Nanobody mutations against a bacterial cupin domain-containing protein

An aspartate, paired with a glutamate in a surface loop, was the most distinctive residue of the site on this bacterial cupin domain-containing protein. Beside it lay a patch of nonpolar side chains on the target's strands.

Target sequence: MFFYNRHELPSKEVLPGIMLRSVYVKNTMMTFFDIQPGRRIPPHKHPHEQISYLVKGSMNMTVGGETRAMKEGDIAVIPPNVEHSVEVGVEPVFALDAWYPVREDYILDKRQQ

Starting nanobody: EVQLVESGGGLVQAGGSLRLSCAASGSSVSTAAVGWYRQAPGKQRVVVASINQFGILYYSNSVKGRFTISRDNAKNTVYLQMNSLKPEDTAVYYCWLRGIFGPTYWGQGTQVTVSS

A model of the two together, with the target as the first chain:
């Protein structure tokens, strides 16, 4: 199946107030995060490359010890194994992320290739 | 601190079976993604199989239908049942554990050698 609508993808609440959807091909993944106000993603890192695009809302993001107030349209690039974290303020956030290689732990729908 | 200890590797003839075990401490296998990667000599470490924190299984195409991943939450242990083994399955097999936003922890690896 080649065509999807993000609202019809399976979703999981991965932490309280943080919803994940994903779609992937062989080596590439895109994720869709909906984050309620006041939520935090604690400092973490992974070997996967990540590009995060803030579609709606605002959040403080820390990457490699550098913190930025992100607004709509802002992009964070996260090299492999660079620590990062997120703090969402008073508005809900919608962000999409691109990944290489596929985050196998973020697969929610086995029907995809 | 999180520790992963693999066991069950060894030498086996083609067509044979092995069962790998990965005992975890310092974190729970029931609340994390867990799985196996393997690394053949001179090659990159590649995914074999995983169970994510939502219970969704993933198998690489090269092992699908032959390998089965499972976990025993009471023993905090992850297993890889490897059937119909082939010489190309020869590798060091690494257990891993990763929280949804946490780092990846790796075991030290266990050697699997499949002879023809």
């Amino acid at each position: 199946m080649f065509f999807y609508n993000r609202h019809e993808l399976p979703s999981k609440e991965v932490l309280p107030g943080i919803m994940l959807r994903s779609v992937y091909v062989k080596n590439t993944m895109m994720t869709f995060f909906d984050i309620q106000p006041g939520r935090r993603i604690p400092p973490h890192k992974h070997p996967h490359e990540q590009i995060s695009y803030l579609v709606k809302g605002s959040m403080n993001m820390t990457v490699g010890g550098e913190t930025r107030a992100m607004k709509e349209g802002d992009i964070a690039v996260i090299p492999p194994n660079v620590e990062h974290s997120v703090e969402v303020g008073v508005e809900p956030v919608f962000a999409l992320d691109a990944w290489y290689p596929v985050r196998e732990d973020y697969i929610l729908d086995k029907r995809q290739q | 601190e999180v520790q992963l200890v693999e066991s069950g590797g060894g030498l086996v003839q083609a067509g044979g079976s092995l069962r790998l075990s990965c005992a975890a401490s310092g974190s729970s296998v029931s609340t994390a993604a867990v799985g196996w990667y393997r690394q053949a000599p001179g090659k990159q470490r590649v995914v074999v199989a995983s169970i994510n924190q939502f219970g969704i299984l993933y198998y690489s195409n090269s092992v699908k239908g032959r390998f089965t991943i499972s976990r025993d939450n009471a023993k905090n242990t992850v297993y890889l049942q490897m059937n119909s083994l082939k010489p190309e399955d020869t590798a060091v097999y690494y257990c891993w554990l990763r929280g949804i936003f946490g780092p990846t922890y790796w075991g030290q690896g266990t050697q699997v050698t499949v002879s023809s």

All structures and outcomes here came from computer prediction, and none was measured in an experiment. Numbering runs sequentially along each chain and follows no antibody scheme.

At the start, the nanobody's Arg98 in CDR3 formed salt bridges with the target's acidic pair, Glu104 and Asp105, while its Ile100 and Phe101 lay on the nonpolar patch around target Val14 and Leu15. CDR2 ran along the target from Glu104 to Lys110. Each mutant was made from the running best and compared with it.

The first mutant was S28T+G102A+P103N. Ser28 in CDR1 had no lasting contact, while in CDR3 Gly102 grazed target His44 and Lys45 and Pro103 grazed Lys45. Predicted binding improved, and this became the running best. Asn103 hydrogen-bonded to the backbone of target Lys45, whereas Thr28 and Ala102 added no contacts. Elsewhere, binder Ser50 settled against target Glu104, and binder Leu57 gained a backbone hydrogen bond to target Gln113. Asparagine has an amide side chain that proline lacks, a plausible source of the gain, although the three mutations were not separated.

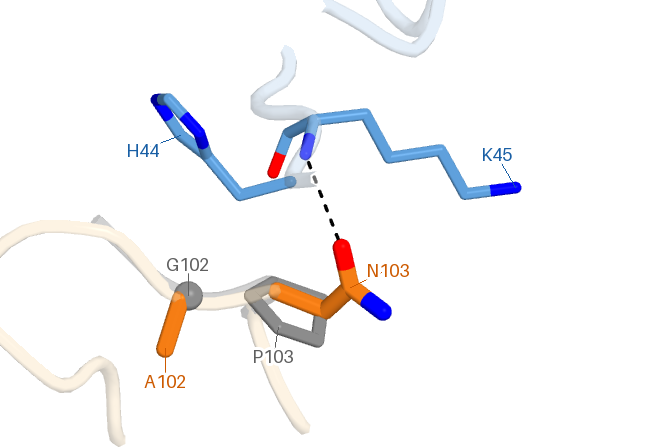
P103N and G102A beside target His44 and Lys45, with old side chains in gray, new ones in orange and target residues in blue. Only one of the repeated predictions is pictured each time, with dashes for its possible hydrogen bonds; the description keeps to bonds found in a majority of the models.

R98Y+I100V changed the arginine paired with target Asp105 and the isoleucine resting on target Val14, Leu15 and Tyr106. The mutant scored far below the running best and could not be placed reliably on the target. Tyrosine cannot form a salt bridge and valine offers less nonpolar surface, so either loss may have contributed.

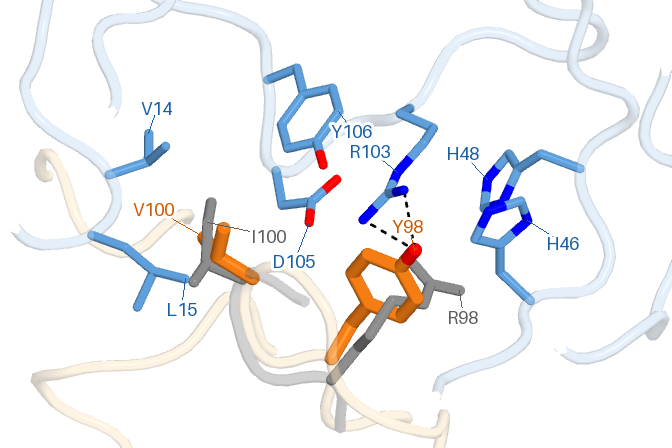
R98Y and I100V with target Val14, Leu15, Arg103, Asp105 and Tyr106.

In CDR2, S50A+F54T altered Ser50, which touched target Glu104, and Phe54, which spanned target Lys12, Val14 and Leu108. The modelled interaction got much weaker. Ala50 still met Glu104, but Thr54 reached only Lys12. A short polar side chain probably could not cover the two nonpolar residues that the ring had covered.

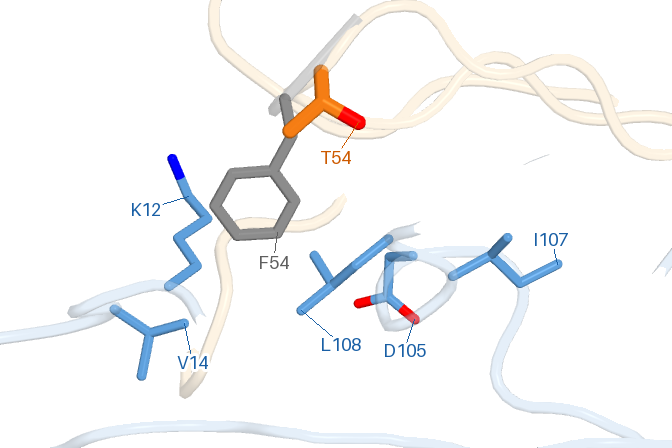
F54T with target Lys12, Val14, Asp105, Ile107 and Leu108.

R98D+I100R reversed the charge facing target Asp105 and put a charge where Ile100 had met target Val14, Leu15 and Tyr106. It was predicted to destabilize the complex greatly. No dependable binding arrangement emerged. Aspartate would likely be repelled by the acidic pair, and arginine is costly to bury on a nonpolar surface.

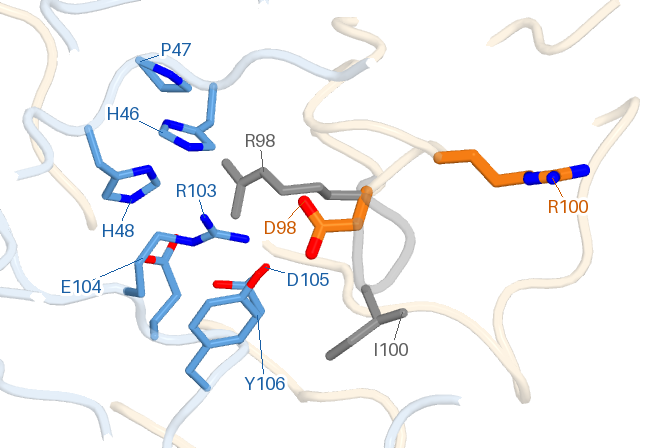
R98D and I100R laid onto the earlier design's pose, near target His48, Arg103, Glu104, Asp105 and Tyr106.

Y59L+F101L involved Tyr59 in CDR2, which made no persistent contact, and Phe101, which sat among target Val14, Leu15, Ile18, Phe33, Ile41, Pro42 and His44. This mutant was predicted to bind more weakly. Leu59 also stayed off the target, and Leu101 lost Val14, Pro42 and His44. Leucine kept the nonpolar character but seemed too small to fill the pocket.

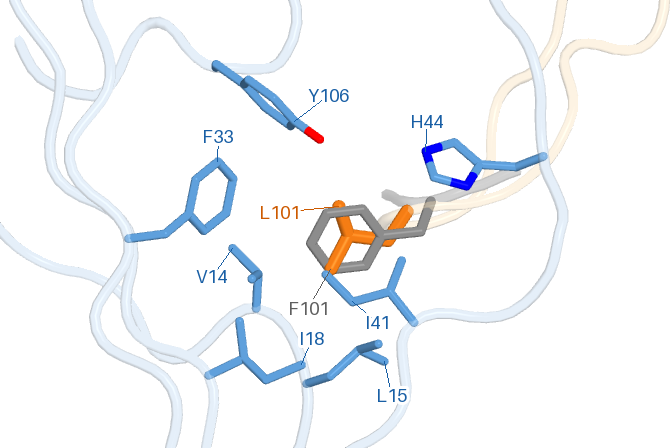
F101L among target Val14, Leu15, Ile18, Phe33, Ile41 and His44.

N52Y+L57Q replaced two CDR2 residues. Asn52 lay against target Asp105 and hydrogen-bonded to the backbone of target Ile107, while Leu57 had its backbone bond to target Gln113. Predicted binding was reduced. Tyr52 leaned on Glu104 and Asp105, but both hydrogen bonds were gone. Binder Tyr37 also lost its hydrogen bond to Glu104, and binder Ala33 and Ser50 lost their packing on the acidic pair. The bulky ring may have pushed that loop away.

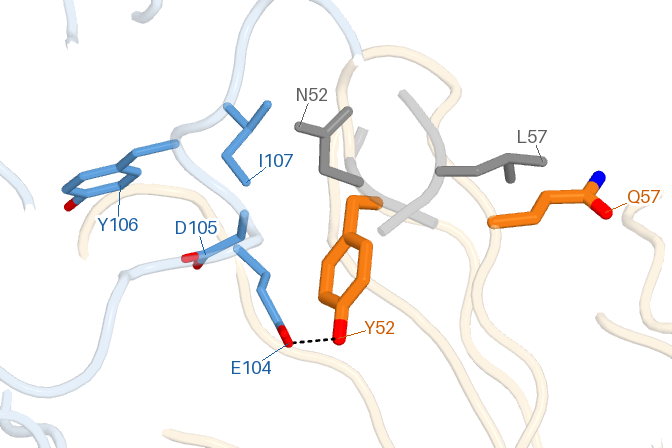
N52Y and L57Q with target Glu104, Asp105, Tyr106 and Ile107.

L57N+F101L+A102Q changed the leucine bonded to target Gln113, the phenylalanine in the pocket and the alanine skimming target His44 and Lys45. It scored far below the running best. Asn57 and Gln102 kept their predecessors' contacts, but Leu101 held only target Leu15 and Ile41, and binder Ile100 no longer packed against target Tyr106. A poorly filled pocket was again a likely cause, and the other mutations may have deepened the loss.

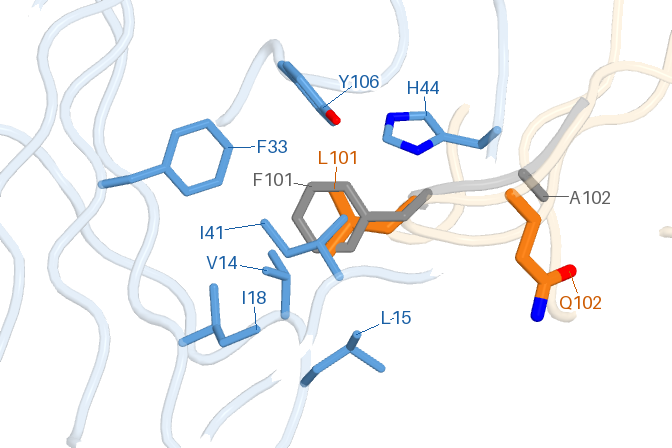
F101L and A102Q with target Leu15, Ile18, Phe33, Ile41, His44 and Tyr106.

In S50N+N103Y, the outgoing serine touched target Glu104 and the outgoing asparagine bonded to the backbone of target Lys45. Predicted binding fell sharply, and the nanobody's position became uncertain. Loss of the amide's hydrogen bond and crowding by either larger side chain were both possible reasons.

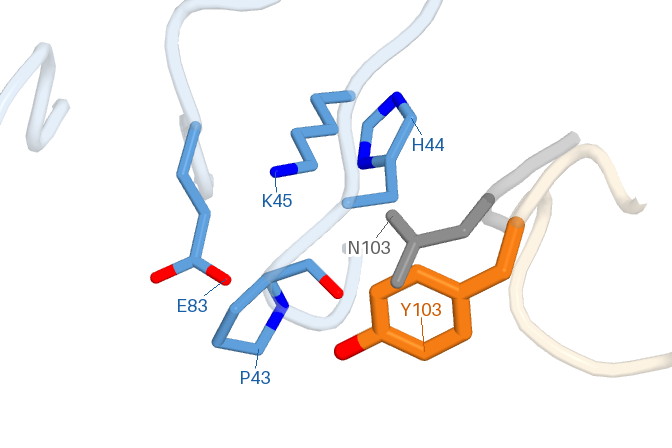
N103Y laid onto the earlier design's pose, near target Pro43, His44, Lys45 and Glu83.

L57F+W96A exchanged Leu57, with its backbone bond to target Gln113, and Trp96 in CDR3, which rested against target Glu104. The mutant was predicted to bind more tightly and became the running best. Neither new residue made a lasting contact, and binder Ser50 eased off Glu104. The contacts did not explain the gain, though they suggested that the lost interactions were dispensable.

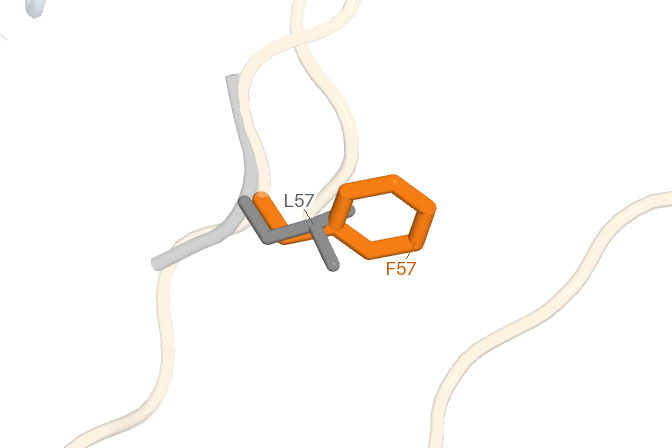
L57F, with no target residue close enough to be drawn.

R98W+F101K+T104Q altered three CDR3 residues: the arginine bridging target Glu104 and Asp105, the pocket phenylalanine, and a threonine that brushed target Lys45 and Pro47. The modelled interaction got far weaker, with no trustworthy placement. Removing the salt bridges while sending a charge into a nonpolar pocket probably undermined both parts of the interface.

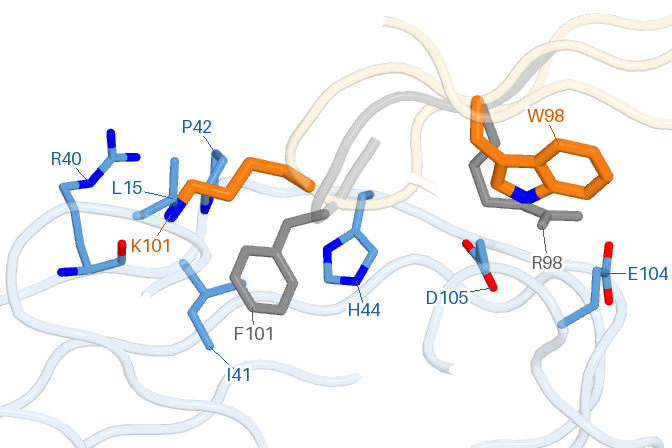
F101K and R98W laid onto the earlier design's pose, near target Leu15, Ile41, His44, Glu104 and Asp105.

S50K+I56Y+F101H replaced Ser50, now only just in reach of target Glu104, along with Ile56, which lay on target Ile107, Leu108 and Lys110, and Phe101 in the pocket. Predicted binding was greatly reduced. The complex was too uncertain for contacts to be read. Histidine is smaller and more polar than phenylalanine and may have suited the pocket poorly, but the larger CDR2 residues could also have interfered.

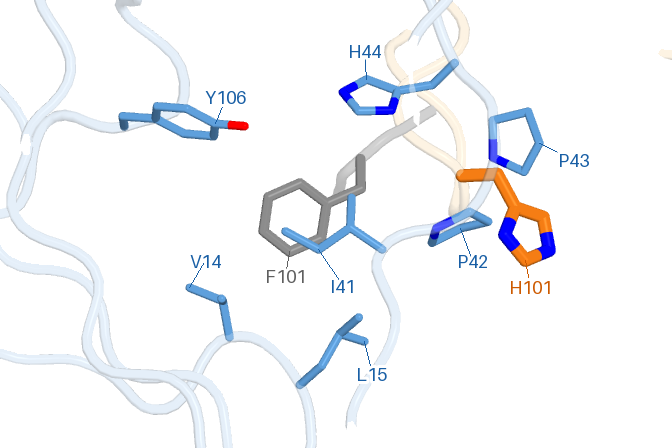
F101H laid onto the earlier design's pose, near target Val14, Leu15, Ile41, Pro42 and His44.

F57L+N103P restored two starting residues, removing a phenylalanine with no regular contact and the asparagine bonded to target Lys45. It scored far below the running best. Leu57 regained its bond to target Gln113, Pro103 made no lasting contact, and binder Phe101 traded target Ile18 for Pro42. Together with the first mutant, this suggested that the Lys45 bond mattered more than the Gln113 bond, though neither was tested alone.

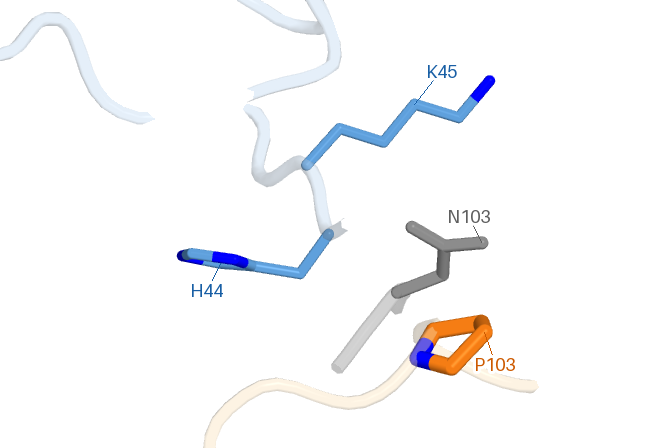
N103P beside target His44 and Lys45.

A33S+G99R changed Ala33 in CDR1, which touched target Asp105, and Gly99 in CDR3, which had no steady partner. The pair was predicted to stabilize the complex and was carried into the running best. Ser33 stayed against Asp105, Arg99 found no lasting contact, and binder Phe101 added target Pro42. A hydroxyl and an extra positive charge might have complemented the acidic loop, but no new polar bond appeared to support that idea.

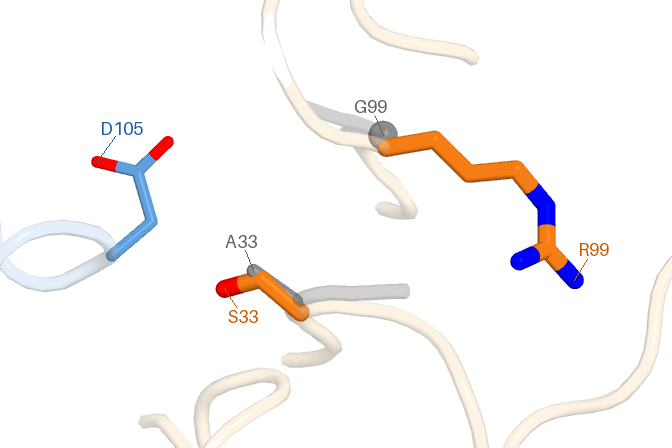
A33S and G99R with target Asp105.

I56Y+R98K+F101Y replaced the isoleucine on target Ile107, Leu108 and Lys110, the arginine on the acidic pair and the phenylalanine in the pocket. The mutant was predicted to bind far more weakly and had no reliable docked position. Even the conservative exchanges may have been costly, since lysine lacks arginine's broad, forked hydrogen-bonding group and tyrosine brings a hydroxyl into nonpolar surroundings.

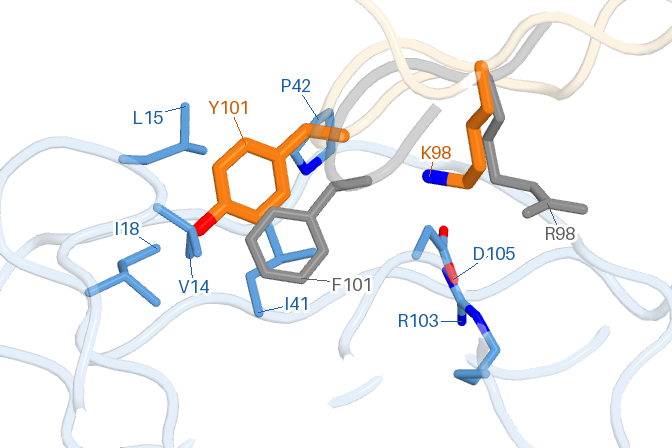
F101Y and R98K laid onto the earlier design's pose, near target Val14, Leu15, Ile18, Ile41, Arg103 and Asp105.

R98L+A102M put larger nonpolar groups where Arg98 had bridged target Glu104 and Asp105 and Ala102 had skimmed target His44 and Lys45. Predicted binding dropped steeply. Leu98 touched Asp105 without a salt bridge, and Met102 remained peripheral. Binder Gln53 gained a hydrogen bond to the Asp105 backbone, but binder Ile100 lost target Leu15 and binder Phe101 lost target Pro42. Packing apparently could not stand in for charge pairing.

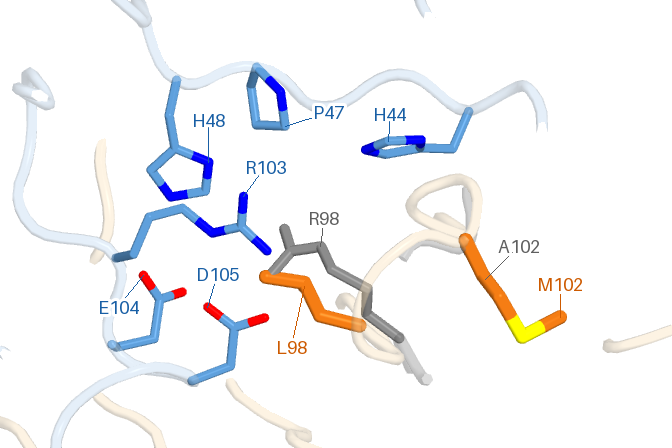
R98L and A102M with target His44, Pro47, His48, Arg103, Glu104 and Asp105.

I56S+R98P+F101Y returned to the isoleucine covering target Ile107, Leu108 and Lys110, the salt-bridging arginine and the pocket phenylalanine. It scored far below the running best, and no credible complex was modelled. Serine offers little nonpolar surface, proline removes the charge and constrains the loop, and tyrosine adds polarity, so any of them could have been responsible.

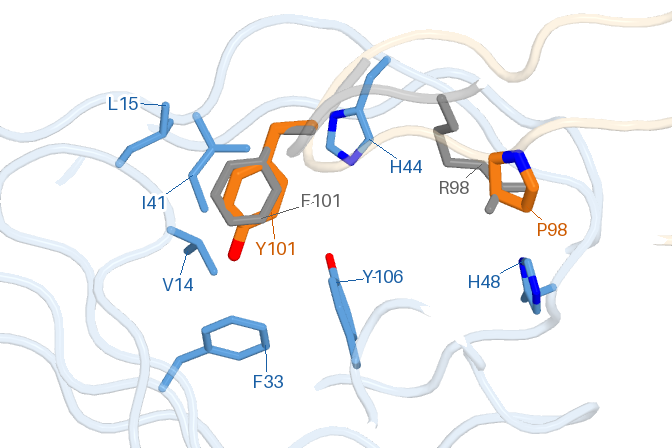
F101Y and R98P with target Val14, Leu15, Phe33, Ile41, His44 and Tyr106.

S33N+R98Q placed neutral amides where Ser33 had touched target Asp105 and Arg98 had paired with target Glu104 and Asp105. The modelled interaction became much weaker. Asn33 still lay against Asp105, but Gln98 scarcely reached it, and binder Phe101 lost target Pro42. The missing salt bridges were the likeliest cause.

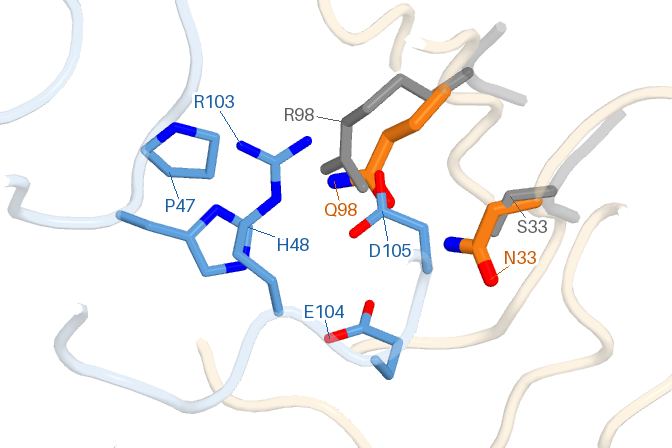
R98Q and S33N with target Pro47, His48, Arg103, Glu104 and Asp105.

The best design overall was the one reached with A33S+G99R. It carried S28T+A33S+L57F+W96A+G99R+G102A+P103N, scored far above the start and had a confidently predicted interface.

Final nanobody: EVQLVESGGGLVQAGGSLRLSCAASGSTVSTASVGWYRQAPGKQRVVVASINQFGIFYYSNSVKGRFTISRDNAKNTVYLQMNSLKPEDTAVYYCALRRIFANTYWGQGTQVTVSS

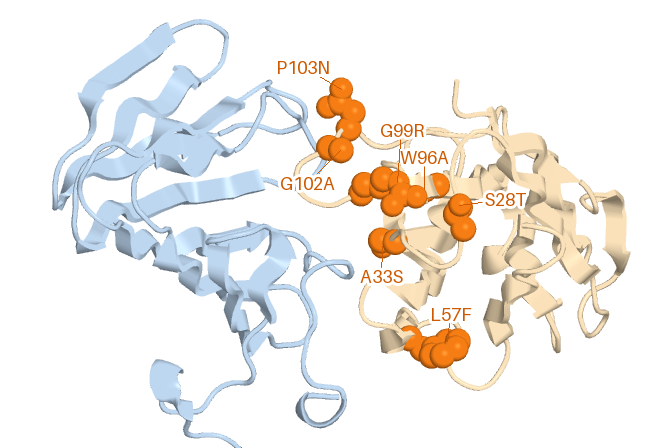
The whole final complex, with the target in pale blue, the nanobody in pale orange and side chains that differ from the start as orange spheres.

The predictions favored a binder that held both the acidic loop and the nonpolar pocket. In CDR3, that meant arginine at 98 for target Glu104 and Asp105, despite the nearby like charge of target Arg103. It also meant isoleucine at 100 on target Val14, Leu15 and Tyr106, phenylalanine at 101 in the pocket, and asparagine at 103 for the backbone of target Lys45. In CDR2, they favored a compact hydrogen-bonding Asn52 against the loop's backbone, an aromatic Phe54 across target Lys12, Val14 and Leu108, and a nonpolar Ile56 on target Ile107 and Leu108. The binder's Ser33, Tyr37, Val47 and Tyr58 completed the surface around the acidic pair.

The predictions disfavored every mutant that replaced binder Arg98, even with lysine, and every one that made position 101 smaller, more polar or charged. Mutants with a bulky residue at 52, a small one at 54, or a replacement for Ile56, Ile100 or Asn103 also scored lower. Because mutations always came in groups, these preferences were inferences, best supported at binder positions 98 and 101.